# Exploring a minibinder against a Microbacterium helix-hairpin-helix protein

The target is a helix-hairpin-helix protein from Microbacterium.

Target sequence: MSAASDGLPSGIGRPALRALESAGLRTLMDVAGRSRDEIAALHGVGPAAVRTLDTALAEAGLRFSS

Starting binder sequence: SEAERLARRLIREIARFIRRLARRYGVDPDYVRNLRRVARRYIIHTMRRSLRSGESGREVFLELRRNLRRWARRVIRHEARRRRQQ

Folding the sequences together gives this model.
């Protein structure tokens, strides 16, 4: 079972994955440490990616910091 | 319950580990508090889910501790480097 500390959901798309990696965010736990607005502001992260992250975070018992 | 006891123990262990790393690398207290909050939520969720699914609490505890230590080491080191470059 992949833990939230092991990676990001591939379903957010390659642009969003690159944006998160460039921001130093490699796992769902990394993302949970940031606000929704901060993540949504990254170039390459669109509304669909944010919704997918919301779902993946919730499945792991996490949420955006704000 | 057993899951609650294991979760509390792990939360304490990870909090100590994060604090030690934060002192070593000199990261901001607000950042540390945020990391502890994220770790606590994940620990509680994961331990409770493992109990409901019938997984061994001991095995989940050990794997979770290993993964959280690796995570904390990586993110604290990264934050320290980022802060020094600002």
């Amino acid at each position: 079972m992949s833990a939230a500390s092991d990676g990001l959901p591939s379903g957010i798309g390659r642009p969003a994955l690159r944006a998160l990696e460039s921001a130093g965010l490699r796992t769902l736990m990394d993302v949970a440490g940031r606000s929704r607005d901060e993540i949504a502001a990254l170039h390459g992260v669109g509304p669909a990616a944010v919704r997918t992250l919301d779902t993946a975070l919730a499945e792991a018992g996490l949420r955006f910091s704000s | 319950s057993e899951a609650e006891r294991l979760a509390r123990r792990l939360i304490r262990e990870i909090a100590r580990f994060i604090r030690r790393l934060a002192r070593r690398y000199g990261v901001d207290p607000d950042y540390v508090r945020n990391l502890r909050r994220v770790a606590r939520r994940y620990i509680i969720h994961t331990m409770r889910r493992s109990l409901r699914s019938g997984e061994s609490g001991r095995e989940v505890f050990l794997e979770l501790r290993r993964n959280l230590r690796r995570w904390a080491r990586r993110v604290i080191r990264h934050e320290a480097r980022r802060r020094r470059q600002q």

All structures and binding effects here are computational predictions, with no experimental measurements behind them.

## Tyr42Leu and His45Glu

Both substitutions fall in the binder's second helix. Tyr42 rests against the target's Ala4, Met29 and Leu62, while His45 hydrogen-bonds to the backbone of target Glu59 and lies against Ala60 and Gly61.

The variant underperforms the starting design in silico by a wide margin. It cannot be placed reliably on the target, so there are no new contacts to read. Leucine may cover too little of the hydrophobic patch, and glutamate cannot donate a hydrogen bond to a backbone carbonyl, but either substitution could be responsible.

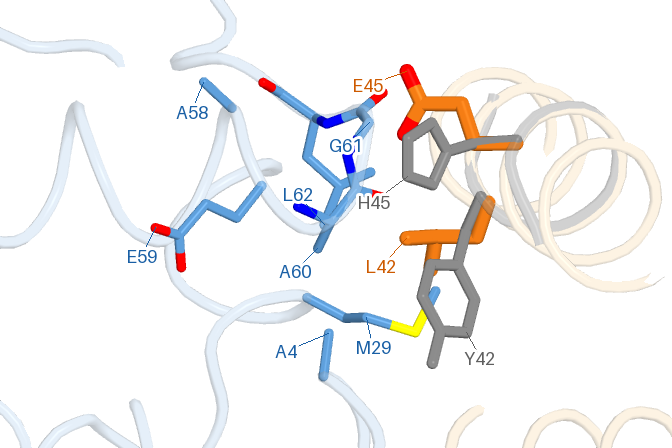
Tyr42Leu and His45Glu laid onto the starting pose, with old side chains in gray, new ones in orange and target residues, including Met29, Glu59 and Leu62, in blue. Only one of the repeated predictions is pictured each time, with dashes for its possible hydrogen bonds; the text follows the consensus of the predictions, so the two can differ.

## Glu63Ala and Asn67Gln

In the binder's third helix, Glu63 has no consistent contact with the target, and Asn67 only grazes target Ser5.

This pair outperforms the starting design in silico and becomes the best design so far. Gln67 now sits against Ser5 and hydrogen-bonds to it, Ala63 brushes target Met1, and binder Arg82 comes near the like-charged target Arg34. Glutamine's extra methylene plausibly supplies the reach, and both new residues suit a helix, though their contributions cannot be separated.

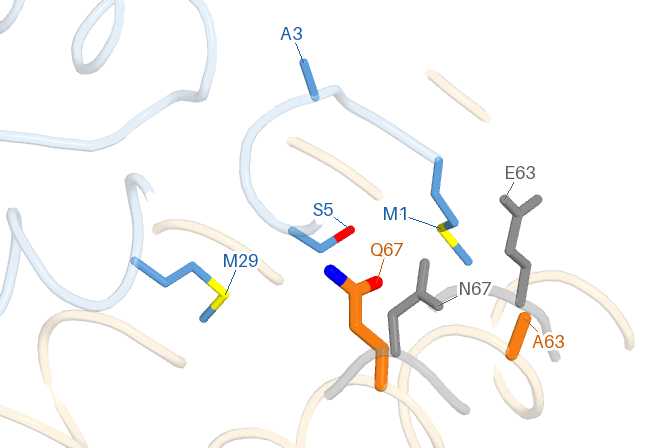
Asn67Gln and Glu63Ala, shown with target Met1, Ala3, Ser5 and Met29.

## Glu55Leu and Leu68Val

Binder Glu55 lies in a loop and does not engage the target. Leu68, in the third helix, leans on target Met29.

In silico, the variant outperforms the best design so far, and both substitutions are carried forward. Neither new residue holds a target contact, so the link from position 68 to Met29 is evidently dispensable. The potentially repulsive approach of binder Arg82 to target Arg34 also disappears, but the contacts offer no clear explanation for the gain.

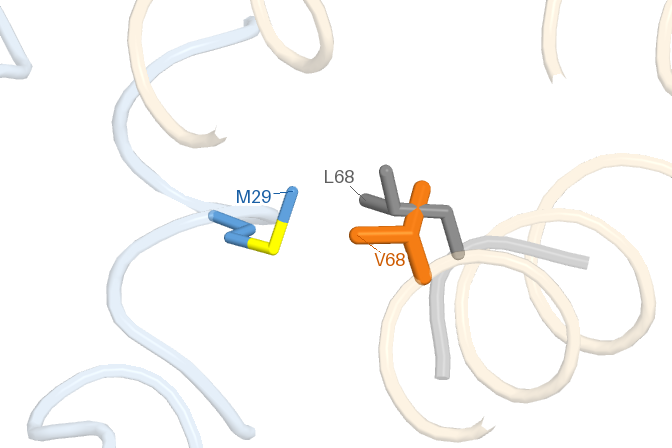
Leu68Val beside target Met29.

## Ala39Phe and Trp71Phe

Ala39, in the binder's second helix, lightly contacts target Met29. Trp71, in the third, lies against the same methionine and hydrogen-bonds to target Asp30.

The result heavily underperforms the best design so far in silico, and no dependable binding pose emerges. Phenylalanine at 71 lacks the indole NH that serves Asp30, while a ring in place of Ala39 may crowd the space around Met29.

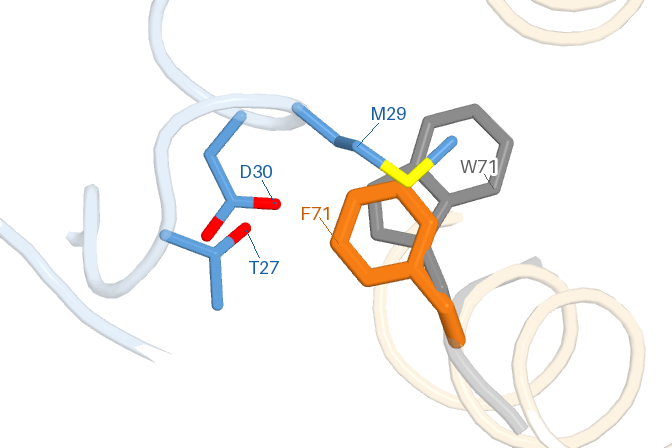
Trp71Phe laid onto the earlier design's pose, with target Thr27, Met29 and Asp30.

## Ala39Tyr and Trp71Phe

Here tyrosine replaces binder Ala39 at the edge of target Met29, and phenylalanine replaces Trp71, the partner of Met29 and Asp30.

This variant also underperforms severely in silico, again without a trustworthy pose. A hydroxyl on the ring at 39 rescues nothing. Since both variants combine bulk at 39 with loss of the tryptophan, we cannot tell which change does the harm.

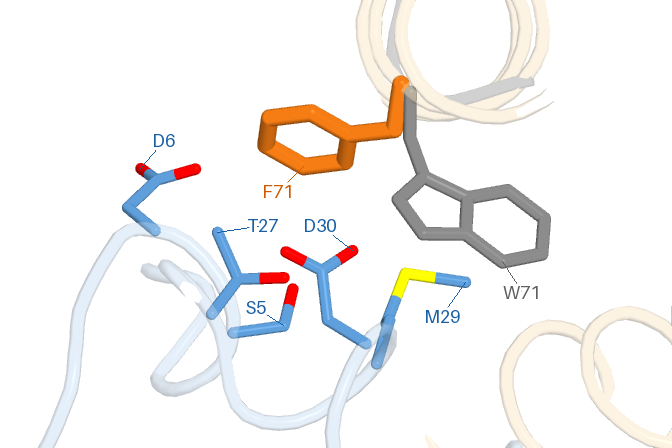
Trp71Phe superimposed on the earlier design's pose, near target Ser5, Thr27, Met29 and Asp30.

## Tyr42His and Val60Ser

In the best design so far, binder Tyr42 contacts target Met29 and Leu62. Val60, in the third helix, just reaches target Met1.

Together the substitutions underperform that design by a long way in silico. The binder adopts a different pose, with His42 against Met29 and Thr27 and hydrogen-bonded to the latter, while Ser60 has no lasting contact. A smaller, more polar ring may anchor the original pose poorly, although the serine could also weaken its helix.

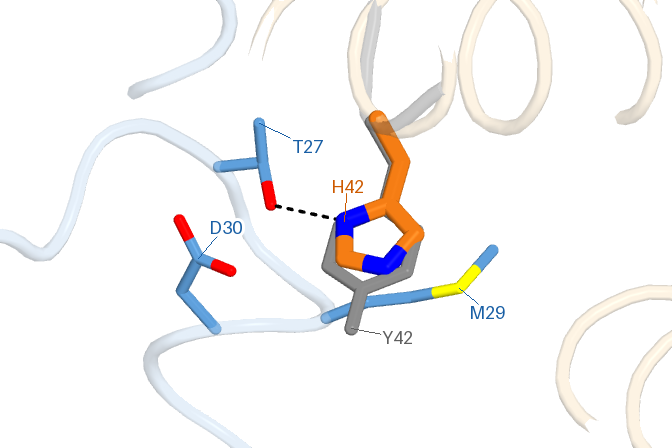
Tyr42His with target Thr27, Met29 and Asp30, the old binder laid onto the new pose.

## Arg41Gln and Gln67Glu

Arg41, in the binder's second helix, hydrogen-bonds to the backbone of target Gly61 and lies alongside target Arg63, despite their shared positive charge. Binder Gln67 hydrogen-bonds to target Ser5.

The variant performs about level with the best design so far in silico and is not adopted. Glu67 keeps the Ser5 bond and rests against that residue. Gln41 only skims Gly61, Leu62 and Arg63, and binder Tyr42 loses Leu62. Relief of charge repulsion may roughly offset the lost contacts.

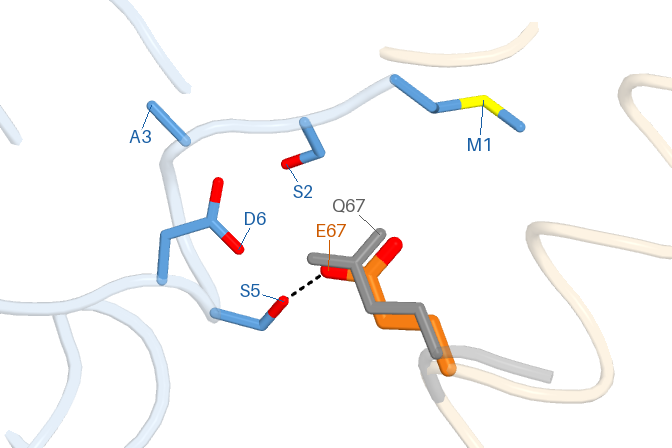
Gln67Glu beside the target's N-terminal residues, including Ser5 and Asp6.

## Thr46Phe and Leu55Ile

Thr46, in the binder's second helix, sits against target Met1, while the loop residue Leu55 has no regular partner on the target.

In silico this combination underperforms the best design so far. Phe46 contacts target Ala60 instead of Met1, and Ile55 stays clear of the interface. The large ring may fit less well than threonine, or a β-branched residue may suit the loop less well.

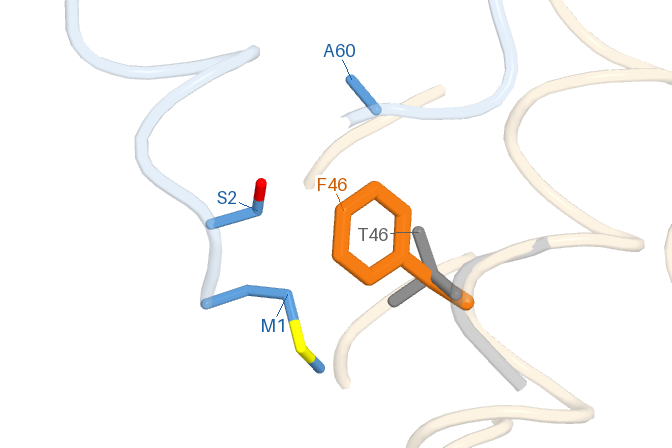
Thr46Phe with target Met1, Ser2 and Ala60.

## Gln67Glu and Val75Thr

Both positions are in the binder's third helix, where Gln67 hydrogen-bonds to target Ser5 and Val75 makes glancing contact with target Asp30.

The variant falls far behind, underperforming the best design so far in silico. Glu67 now only brushes Ser5, and Thr75 remains at the fringe of Asp30. Binder Arg41 loses its bond to Gly61, while binder His78 gains one to target Arg34. Glu67 was tolerated alongside Gln41, so suspicion falls on the more polar, helix-unfriendly threonine, or on this particular pairing.

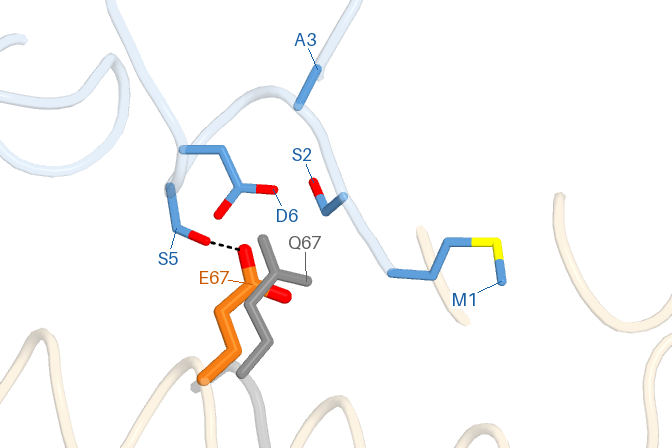
Gln67Glu with target Met1, Ser2, Ala3, Ser5 and Asp6.

## Arg41Lys and Ala63Pro

Binder Arg41 bonds to the target's Gly61 backbone and flanks Arg63. Binder Ala63 is in slight contact with target Met1.

These substitutions underperform the best design so far drastically in silico. Lys41 retains the like-charge proximity to Arg63 without the hydrogen bond or close packing, and Pro63 leaves Met1. Binder Trp71 adds contacts with the Met29 backbone and Asp30, and His78 bonds to target Arg34, without compensating. Lysine seems to keep arginine's cost without its benefits, and proline may distort the third helix.

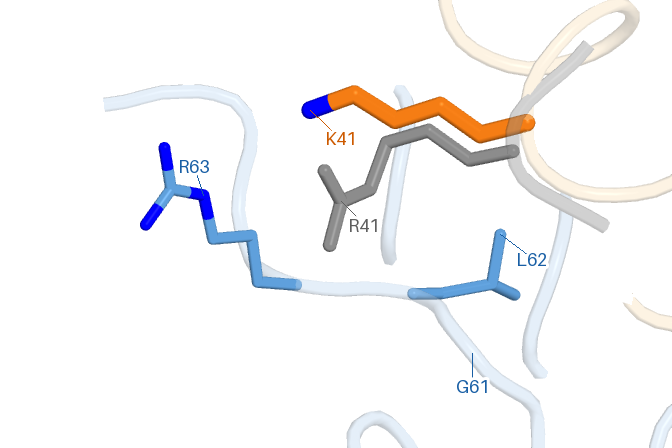
Arg41Lys opposite target Gly61, Leu62 and Arg63.

## Arg41Pro and Gln67Tyr

This variant replaces binder Arg41, which engages target Gly61 and Arg63, and binder Gln67, the hydrogen-bond partner of target Ser5.

It neither outperforms nor underperforms appreciably in silico, so the best design so far stands. Pro41 makes only faint contact with Gly61, but Tyr67 spreads across target Ser5, Asp6 and Met29, and binder Thr46 picks up target Ala3. The added packing and reduced repulsion may balance the lost hydrogen bonds. Proline is surprisingly well tolerated for a helical position, which cautions against blaming it alone at 63.

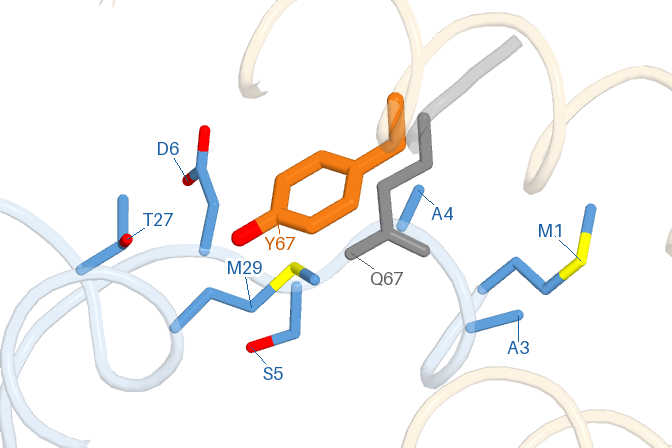
Gln67Tyr among target residues including Ser5, Asp6 and Met29.

## Arg41Ser and Arg74Asp

Binder Arg41 faces target Gly61 and Arg63. Arg74, in the third helix, forms a salt bridge with target Asp30 and lies against the like-charged target Arg26.

The pair underperforms the best design so far in silico. Ser41 preserves the Gly61 bond, but Asp74 has no stable partner and the pose shifts. Binder Asn34 and Trp71 lose their hydrogen bonds to target Gly33 and Asp30, Val38 moves from Ala32 to Arg63, and Tyr42 and Trp71 find backbone partners in Gly61 and Met29. Reversing the charge opposite Asp30 is a plausible cause of the slippage.

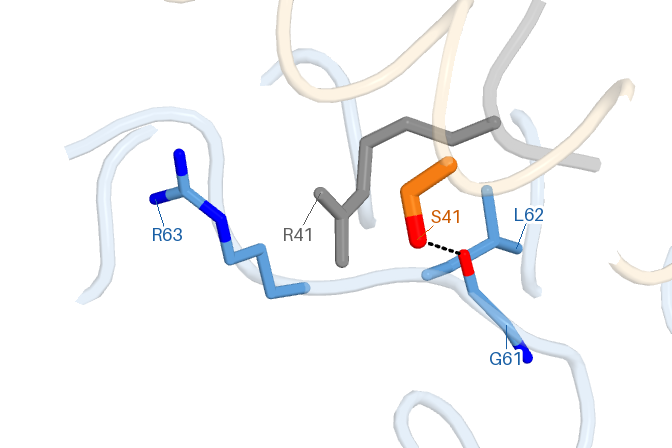
Arg41Ser with target Gly61, Leu62 and Arg63.

## Tyr42Trp and Arg70Tyr

Binder Tyr42 lies on target Met29 and Leu62, whereas Arg70, in the third helix, makes no persistent target contact.

In silico, the variant underperforms the best design so far by a large margin. Trp42 actually touches more, reaching Ala4, Met29 and Leu62 and forming a backbone-to-backbone hydrogen bond with Gly61, while Tyr70 stays unengaged. However, binder Arg41 loses its Gly61 bond and Arg74 its packing against Arg26, so the larger ring may displace other contacts. Smaller and larger replacements for Tyr42 have both fared badly, though always with a second substitution.

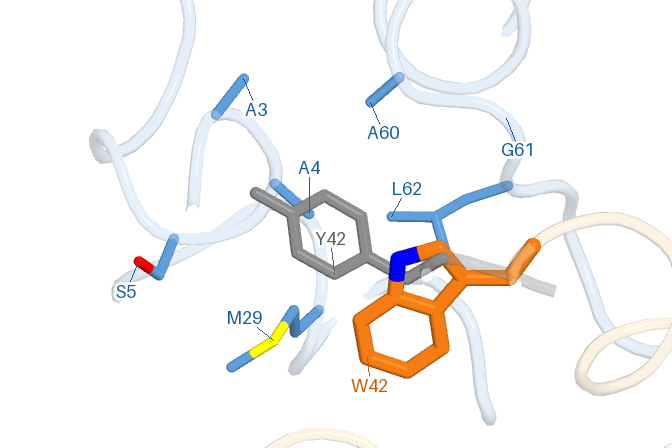
Tyr42Trp surrounded by target residues including Ala4, Met29, Gly61 and Leu62.

## Arg49Lys and His78Glu

Arg49, in the binder's second helix, hydrogen-bonds to the backbone of target Glu59. His78, in the third, has no steady partner in the best design so far.

The variant outperforms that design in silico and takes its place. Glu78 forms a salt bridge with target Arg26, while Lys49 merely grazes Glu59 and binder Tyr42 loses Leu62. The new charge pair is the likeliest source of the gain, since it could also ease repulsion between Arg26 and binder Arg74, but it is not tested alone.

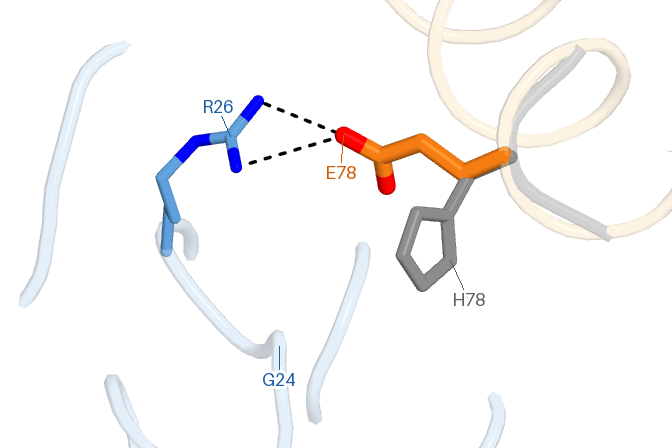
His78Glu with target Gly24 and Arg26.

## Arg41Tyr and Ala63Gly

Binder Arg41 still bonds to the Gly61 backbone beside target Arg63, and binder Ala63 still brushes target Met1.

Compared with the new best design so far, this variant underperforms in silico. Tyr41 lies against Arg63 and hydrogen-bonds to it, giving up Gly61. Gly63 stays just in touch with Met1, and binder Gln67 settles against Ser5. Because other variants tolerate losing Arg41, glycine's poor helix propensity is a reasonable suspect, though unproven.

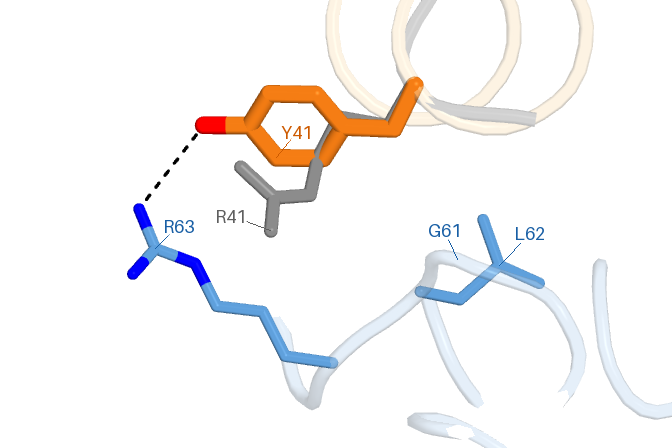
Arg41Tyr facing target Gly61, Leu62 and Arg63.

## Tyr31Gly and Arg73Tyr

Tyr31 is in the binder's second helix and Arg73 in its third, and neither holds a contact with the target.

The variant underperforms the best design so far in silico and is set aside. The new residues are equally unengaged, so contacts do not explain the loss. Glycine might loosen the binder's own fold.

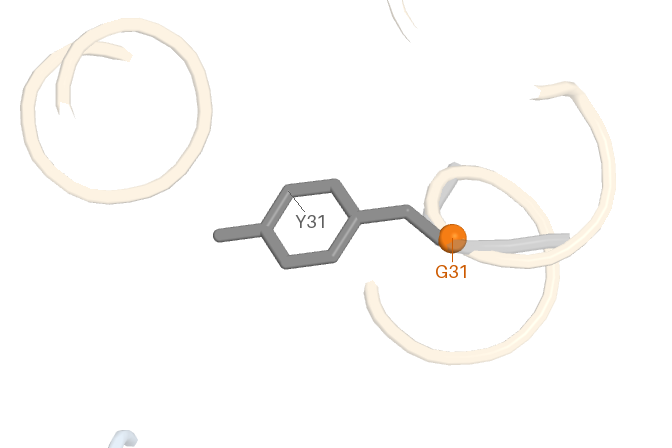
Tyr31Gly, with no target residue close enough to be drawn.

## The resulting design

The overall best is the Arg49Lys and His78Glu variant, which also carries Glu55Leu, Glu63Ala, Asn67Gln and Leu68Val. It far outperforms the starting design in silico, and its interface is predicted with confidence.

Final binder sequence: SEAERLARRLIREIARFIRRLARRYGVDPDYVRNLRRVARRYIIHTMRKSLRSGLSGREVFLALRRQVRRWARRVIREEARRRRQQ

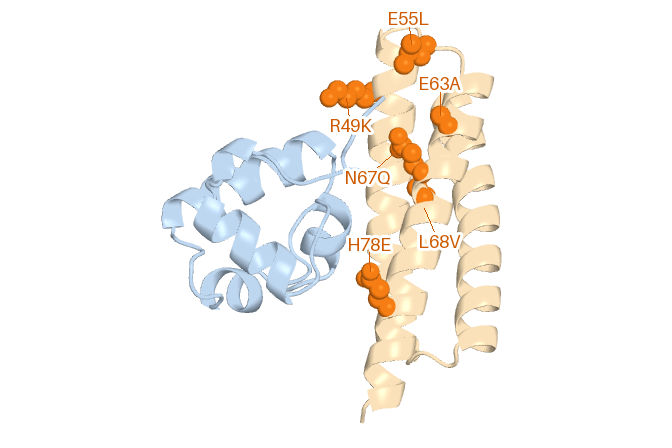
The final complex, with the target in pale blue, the binder in pale orange and side chains that differ from the start as orange spheres.

## What this target wants from a binder

The predictions favor a hydrophobic cluster around target Met29, supplied by binder Val38, Tyr42 and Trp71. Tyrosine appears to be the preferred ring at 42, and tryptophan at 71 adds a hydrogen bond to Asp30. Beside this cluster they favor complementary charges, with binder Arg74 paired to target Asp30 and Glu78 to target Arg26.

The second helix is held by side chains that hydrogen-bond to exposed target backbone: Asn34 to Gly33, Arg37 to Ala32, Arg41 to Gly61 and His45 to Glu59. Position 41 can be varied in some combinations, and 67 can accommodate glutamine or, with suitable partners, glutamate or tyrosine.

With the caveat that every substitution was tested in a pair, the predictions argue against replacing Tyr42, His45 or Trp71, adding aromatic bulk at 39 or 46, or placing aspartate at 74 or threonine at 75. They also favor keeping glycine and proline out of position 63 and glycine out of 31, probably for the sake of the helices that present the interface.